# Tuning a minibinder against THEM4

The starting design is a 64-residue minibinder that lays its third strand alongside a strand of the target, a bacterial acyl-coenzyme A thioesterase THEM4.

Target sequence: MNEMLMDLERQEEVNLHRNCFACGSNNGIGLGLKFYKKEGGTVFGNFYADPKYEGYSGVIHGGIIATLLDSVMTHCLLMENIPAFTGRLLIKYSAPIRTGRIVRLEARIVGESRRVFTLEGKAFVEGKKVASAKARYMRPGPHHIPLDSQSVIPV

Starting design: MILVRRTRFTSKGRPITNDIFRPSDSGSPYYLVIDWYWGPDGEIDDEEFEEVEAAADAAIAELN

Co-folded model of the target and the binder:
């Protein structure tokens, strides 16, 4: 049962992402996200809504929610060894996320062509969808690789 | 990342906030676009995503 989780965690800690704000194990102020792959390519993870991530009192900052969704969707590609960076992100907030809650994140690839992937992400609290996202991610093109080929292969 | 434009418009009766960011270095040719809104239940469907994407593309064209 945990064998696949251990493999995913080891892959996640490969040095390209060690200091990532969302999931980097070396980032002391990061979110500390860990993601796991299910059969069929769906990726999931959990996030504790620590009060230090507040926007308005008692509610998680909307920018943090955006980072959660971007990260879980990006990991659909990273776990397939596909480097890509965020090109477009559309987020729908359905309900505020109160601090102290566990946020379940899920994402999957819903479309693909040449260098562009369309992804869908969802965030749940106690089984209820509280936010969702749809995004396009792009493989680095030739002109992107020379400018930014190291630690910024997109999350 | 630097916010270079924030606009508001309506898609399918829902208010959308469109935020366009660029990297801090002055030479970068790309933008990050985040569109977001509040609303009740429901999925983000392909038609809504394409409409919002087209509006963002138009806004980016004005910045260039």
């Amino acid at each position: 049962m945990n064998e696949m989780l251990m493999d995913l965690e080891r892959q996640e800690e490969v040095n390209l992402h060690r200091n990532c704000f969302a999931c980097g194990s070396n980032n002391g102020i990061g979110l500390g996200l860990k993601f796991y792959k299910k059969e069929g390519g769906t990726v999931f993870g959990n996030f504790y809504a620590d009060p230090k991530y507040e926007g308005y009192s008692g509610v998680i900052h909307g920018g943090i929610i955006a980072t959660l969704l971007d990260s879980v969707m990006t990991h659909c590609l990273l776990m397939e060894n596909i480097p890509a960076f965020t090109g477009r992100l559309l987020i729908k907030y359905s309900a505020p996320i109160r601090t102290g809650r566990i946020v379940r994140l899920e994402a999957r690839i819903v479309g693909e062509s040449r260098r562009v992937f369309t992804l869908e992400g969802k965030a749940f609290v106690e089984g209820k969808k509280v936010a969702s996202a749809k995004a396009r991610y792009m493989r680095p093109g030739p002109h992107h690789i020379p400018l930014d080929s190291q630690s910024v292969i997109p999350v | 990342m630097i916010l270079v434009r924030r606009t508001r418009f309506t898609s399918k009766g829902r208010p959308i906030t469109n935020d366009i960011f660029r990297p801090s270095d002055s030479g970068s040719p790309y933008y990050l676009v985040i569109d977001w809104y509040w609303g009740p239940d429901g999925e983000i469907d392909d038609e809504e995503f394409e409409e919002v994407e087209a509006a963002a593309d138009a806004a980016i064209a004005e910045l260039n």

Binder residues V33, D35, Y37 and G39 form backbone hydrogen bonds along target L89, I91 and Y93. The binder's following loop and helix set I44 and F49 against target L90 and K134, while its acidic E43, D46, E53 and D57 pair with target lysines and arginines.

All structures and binding outcomes here are computational estimates, and none has been measured. Substitutions always refer to the binder.

## Design 1

Q: Does Y37R/E53K favour binding or disfavour it?

A: It strongly disfavours predicted binding, and no reliable pose emerges. Binder Y37 originally rests against target L90 and K92, while binder E53 forms a salt bridge with target R136. Both substitutions bring positive charge toward a positive surface, so repulsion is a plausible cause.

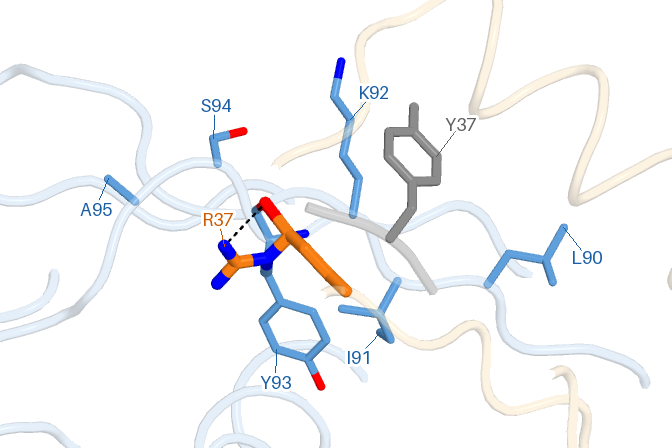
Y37R near target L90, K92 and Y93, with the old side chain gray, the new one orange and target residues blue. Here and below, any dashes link polar atoms that lie close in one sampled model; a bond that most other predictions lack is treated as absent in the text.

## Design 2

Q: Should I prioritize Y37E/W38Y when choosing which binders to make?

A: No, predicted binding falls sharply. The original rings cover target L90, K92 and the stretch from Y93 to P96. Changing both may remove too much packing in this setting, but the variant's placement is uncertain, and neither substitution can be blamed alone.

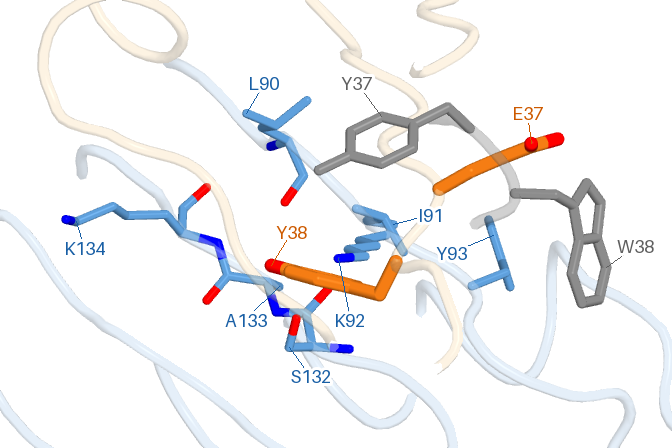
Y37E/W38Y overlaid on the earlier pose, near target L90, K92 and Y93.

## Design 3

Q: Is W38F/D41E/E53N worse at binding than the best design so far?

A: Yes, it is predicted to be worse, with no dependable pose. Binder W38 lies along target Y93 to P96, whereas binder D41 only grazes target K92. Neutral asparagine cannot keep binder E53's salt bridge to target R136, which may contribute.

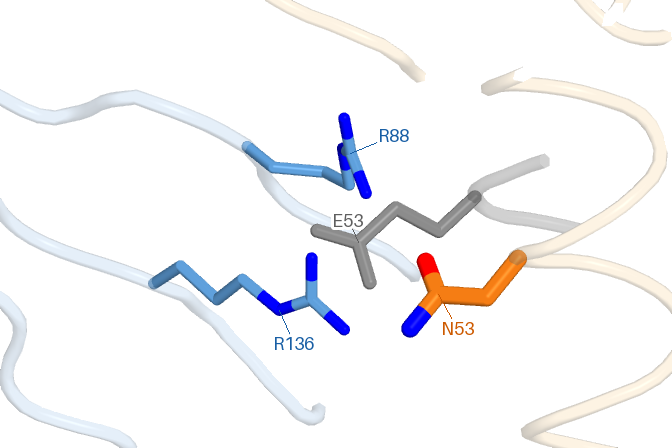
E53N beside target R88 and R136.

## Design 4

Q: Imagine changing the best design so far only by D35E/E43Q/D46T. How would its affinity compare?

A: Expected affinity is much lower, and the binder finds no clear placement. Binder E43 normally pairs with target K122 and K129, and binder D46 with target K134. Neutralizing both probably costs those attractions, while glutamate at binder position 35 puts a longer charged group by the nonpolar target L90.

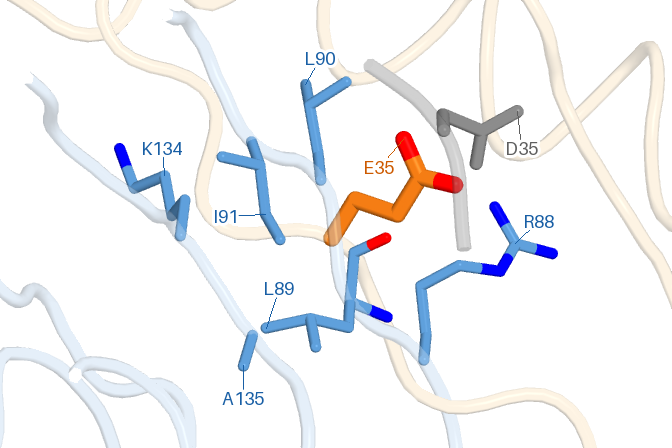
D35E overlaid on the earlier pose, near target L89, L90 and I91.

## Design 5

Q: Does D35A/W38F favour binding or disfavour it?

A: It strongly favours predicted binding, and both substitutions carry forward. Binder A35 keeps the backbone bonds to target L89 and I91, and plausibly suits the neighbouring L90 better than a charged aspartate does. Binder F38 retains only target Y93 from tryptophan's wider footprint. The strand pairing also extends, as binder V33 bonds to target G87. Either substitution, or both, could be responsible.

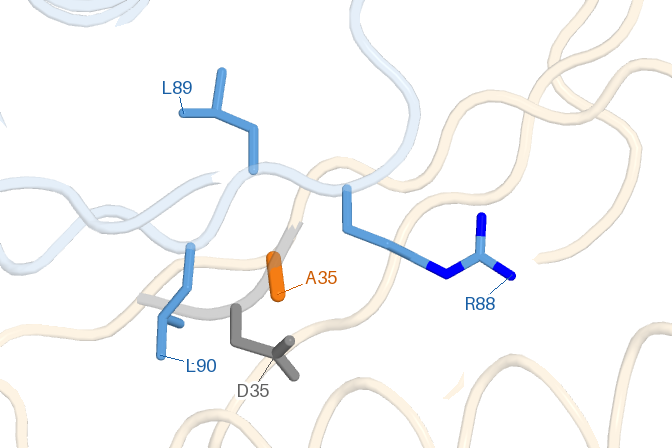
D35A beside target R88, L89 and L90.

## Design 6

Q: Should I prioritize M1W/Y30H/I34F?

A: No, computed binding drops steeply, leaving no trustworthy pose. Binder Y30 sits against target F85 and H144, packing that a smaller, more polar histidine may weaken. Binder I34 only brushes the target and M1 has no stable contact, so their roles are unclear.

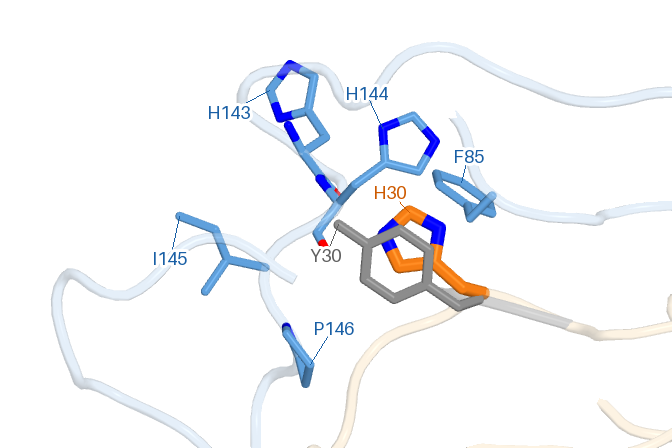
Y30H overlaid on the earlier pose, near target F85 and H144.

## Design 7

Q: Is S28M/I34Q/I44S worse at binding than the best design so far?

A: Yes, it is modelled as far worse, with its placement unresolved. Binder I44 nestles among target L90, K92 and S132 to K134, a space that small, polar serine probably fills poorly. Binder S28 and I34 have little contact to lose, though their replacements may also matter.

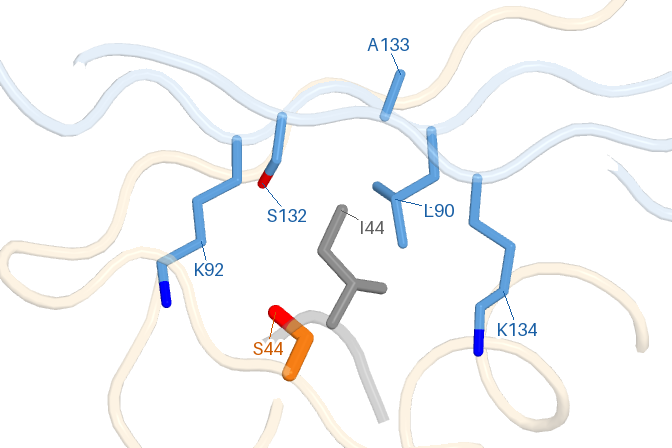
I44S overlaid on the earlier pose, near target L90, K92 and K134.

## Design 8

Q: Imagine a version differing only by F21Y/Y30W. How would its affinity compare?

A: Predicted affinity is much lower, and no convincing pose appears. Binder F21 has no lasting target contact, while binder Y30 meets target F85 and H144. Tryptophan may fit badly there, or the added hydroxyl at position 21 may disturb the binder itself.

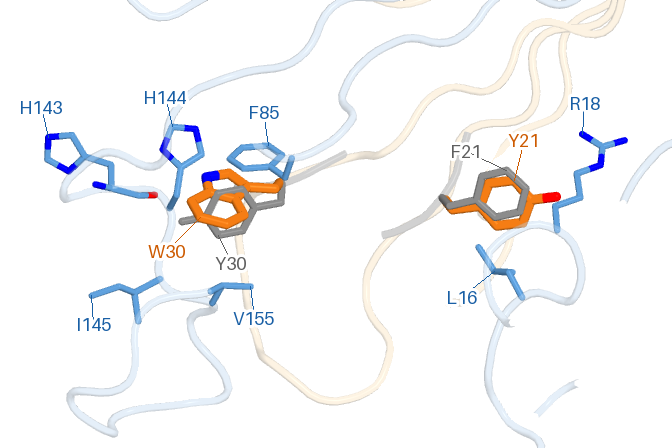
F21Y/Y30W overlaid on the earlier pose, with target L16, R18, F85 and H144.

## Design 9

Q: Does R6G/I34L/F49Y favour binding or disfavour it?

A: It heavily disfavours computed binding, and the pose becomes uncertain. Binder F49 lies among target R88, L90 and K134 to R136, where an extra hydroxyl may be hard to accommodate. Binder R6 and I34 make little or no contact, although glycine could loosen the binder's first strand.

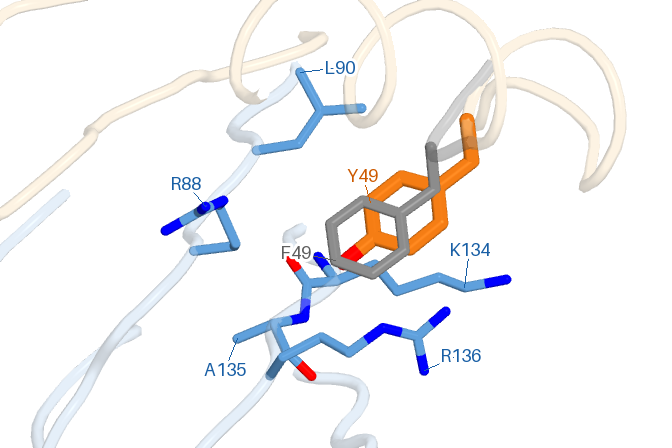
F49Y overlaid on the earlier pose, near target R88, L90 and R136.

## Design 10

Q: Should I put V33I/W36T/F38W high on the list to make?

A: No, predicted binding falls. Binder I33 keeps the backbone bonds to target G87 and L89, binder T36 still touches target Y93, and binder W38 regains target S94 to P96. The contacts do not explain the decline, but they show that a wider footprint need not help.

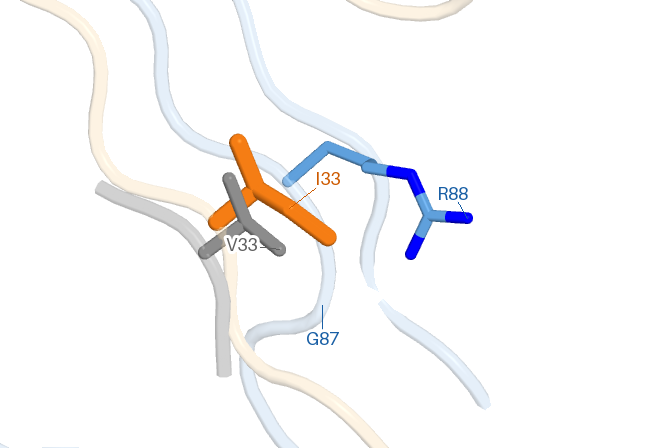
V33I beside target G87 and R88.

## Design 11

Q: Is R6F/E48N/F49V worse at binding than the best design so far?

A: Yes, it is predicted to be far worse and lacks a settled pose. Valine probably cannot span target R88, L90 and R136 as the ring of binder F49 does. Binder E48 only skims target L90, and binder R6 has no regular partner on the target, but neither substitution is tested alone.

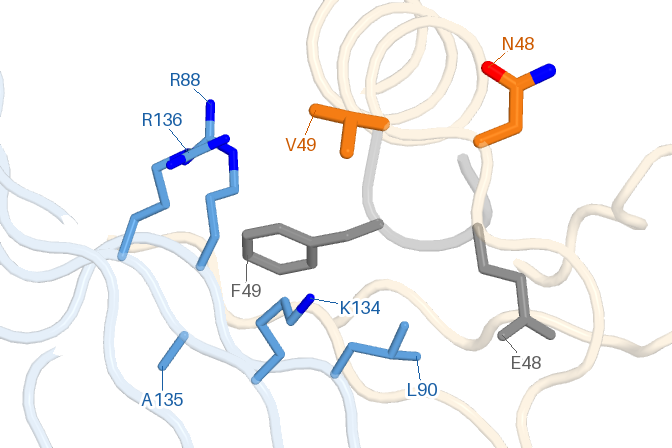
E48N/F49V overlaid on the earlier pose, near target R88, L90 and R136.

## Design 12

Q: Imagine making only L32V/E53F. How would affinity compare?

A: Modelled affinity is much lower. Binder V32 loses leucine's hold on target T86 and G87. Binder F53 gives up the salt bridge to target R136 and leans on R88 to L90 instead, and the pose shifts. The new packing apparently fails to repay those losses.

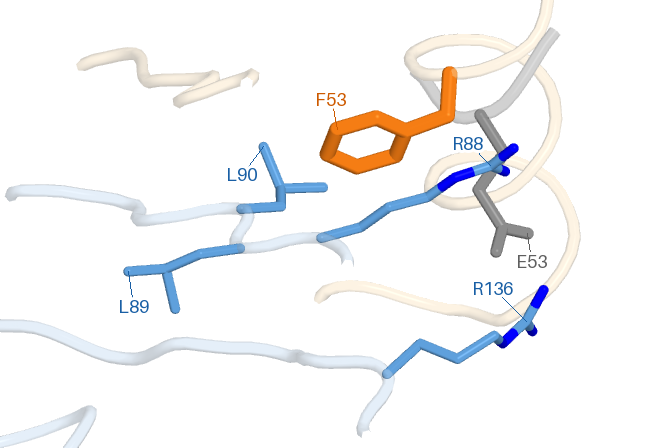
E53F with target R88, L89, L90 and R136.

## Design 13

Q: Does Y31N/Y37H/F49M favour binding or disfavour it?

A: It disfavours predicted binding. Binder N31 gains a backbone hydrogen bond to target R88, but binder H37 no longer reaches target L90, and binder G42 loses its bonds to target K92 and K129. Binder M49 keeps phenylalanine's neighbours, though a flexible chain may hold them less firmly than a ring.

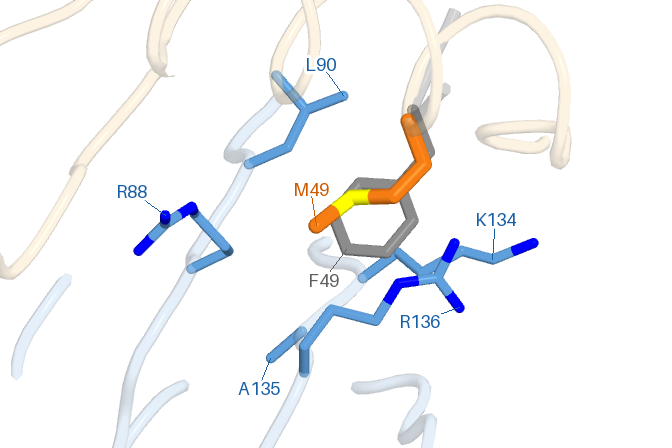
F49M among target R88, L90, K134 and R136.

## Design 14

Q: Should I prioritize W36S/Y37E/G42E?

A: Yes, predicted binding rises, and all three carry forward. Binder S36 only grazes target Y93, where tryptophan had rested. Binder E37 keeps its backbone bonds and its contact with target K92, to which binder E42 also bonds through its backbone. Added negative charge near that lysine may outweigh the lost packing. Y37E also appears in the unfavourable design 2, so the accompanying residues seem to matter.

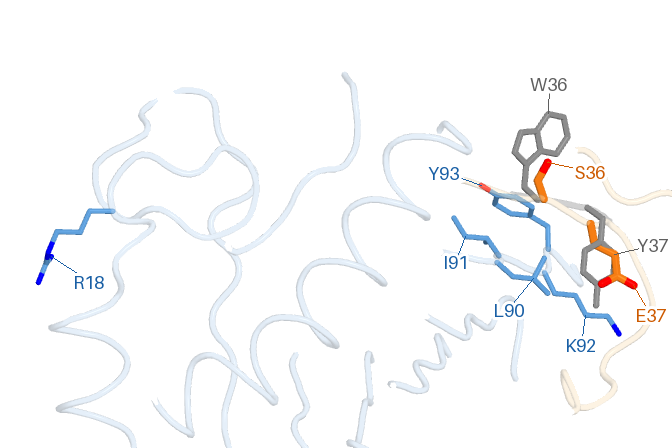
W36S/Y37E beside target L90, K92 and Y93.

## Design 15

Q: Is E37R/E43D/I44V worse at binding than the best design so far?

A: Yes, it is computed to be far worse. Binder D43 keeps the salt bridges to target K122 and K129, and binder V44 keeps isoleucine's partners. Binder R37, however, puts positive charge close to target K92. Repulsion is the likeliest reading, and it agrees with design 1.

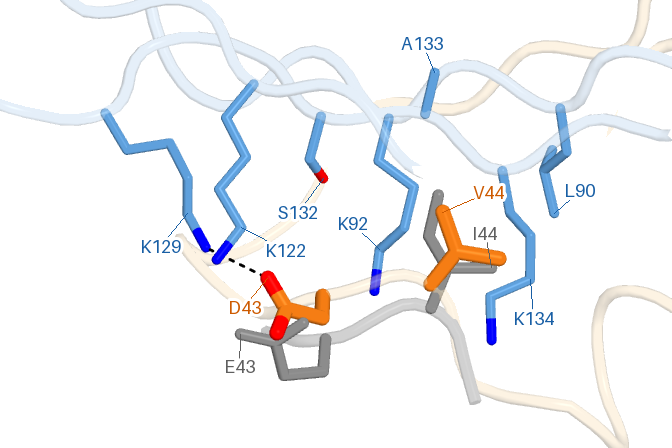
E43D/I44V near target L90, K92, K122, K129 and K134.

## Design 16

Q: Imagine a version differing only by N18L/S28Y/L32K. How would its affinity compare?

A: Expected affinity is higher, and all three carry forward. Where serine had no lasting contact, binder Y28 lies against target F85 and T86 and hydrogen-bonds to the latter's backbone. Binder K32 gives up leucine's contacts with target G87 and V152, but keeps T86 and forms a salt bridge with target D70. Either gain could help, while binder L18 stays out of the interface.

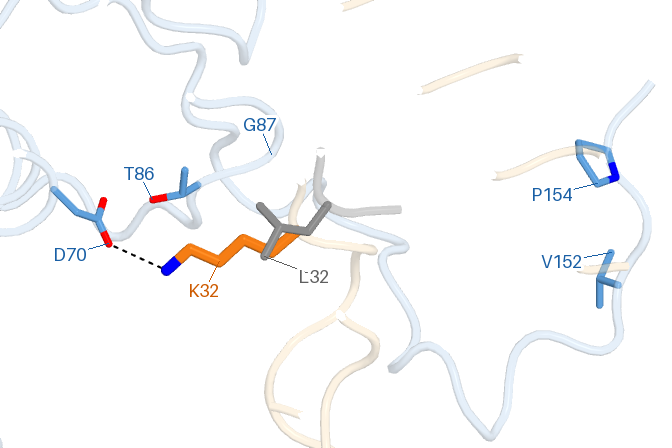
L32K with target D70, T86, G87 and V152.

## Design 17

Q: Does G27M/A35E/F49W favour binding or disfavour it?

A: It strongly disfavours modelled binding, and the binder adopts a different pose. Binder E35 abandons the pairing with target L89 and I91 for a salt bridge to target R114. Binder W49 moves toward target S113, V116 and T118, and binder M27 has no stable contact. Charge and extra bulk beside target L90 may spoil the original fit.

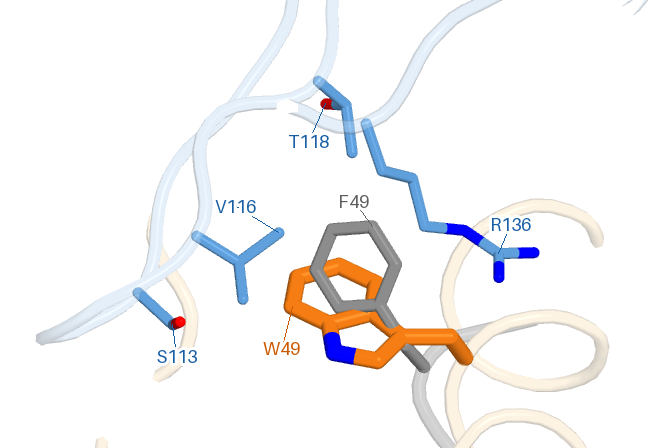
F49W near target S113, V116, T118 and R136, with the old binder overlaid on the new pose.

## Design 18

Q: Should I prioritize R22Q/K32R/E48N?

A: No, predicted binding falls sharply, with no reliable pose. Binder K32 pairs with target D70, and arginine keeps the charge but may not fit the same space. Binder E48's contact with target L90 is also at stake, while binder R22 has no regular contact. The cause remains unresolved.

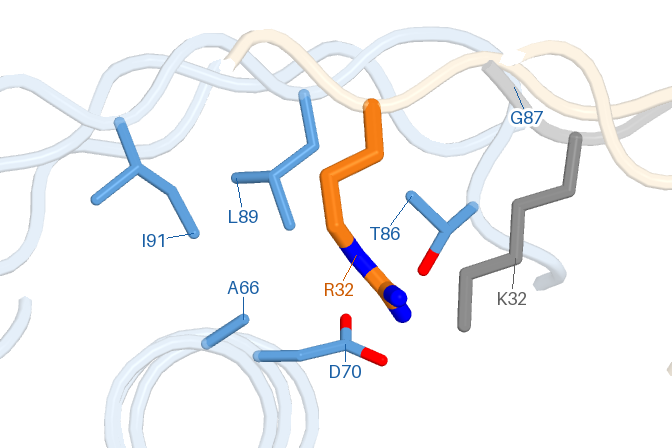
K32R overlaid on the earlier pose, near target D70, T86 and L89.

## What the target wants

The best overall is design 16, predicted to bind far better than the start. It carries N18L/S28Y/L32K/D35A/W36S/Y37E/W38F/G42E.

Final design: MILVRRTRFTSKGRPITLDIFRPSDSGYPYYKVIASEFGPDEEIDDEEFEEVEAAADAAIAELN

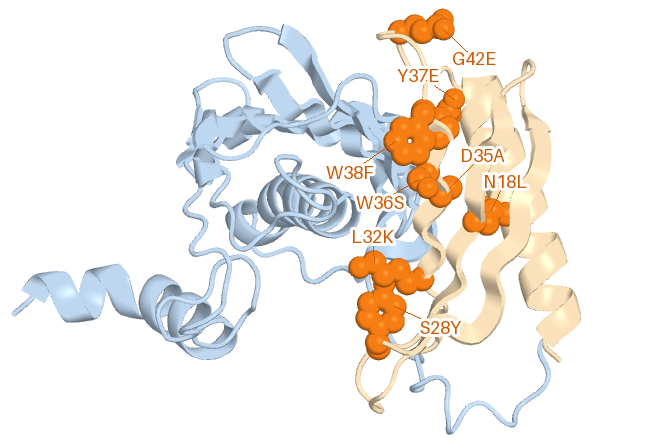
The final complex, with the target pale blue, the binder pale orange and side chains that differ from the start as orange spheres.

The predictions favour a binder whose residues 33, 35, 37 and 39 pair through the backbone with target G87 to Y93. Around target L90, they favour nonpolar binder side chains: a small alanine at 35, isoleucine at 44 and phenylalanine at 49. Beside target Y93, binder S36 and F38 suffice without tryptophan's bulk.

They also favour acidic binder residues at 37, 41, 43, 46, 53 and 57, facing the target's lysines and arginines. At the strand's beginning, binder Y28 and Y30 cover target F85, and binder K32 answers target D70.

Since substitutions come in groups, the warnings are inferences. In the binder, the predictions argue against positive charge at 37, an acid at 35, losing the acid at 53, shrinking I44, and replacing Y30 or F49, even with another aromatic residue.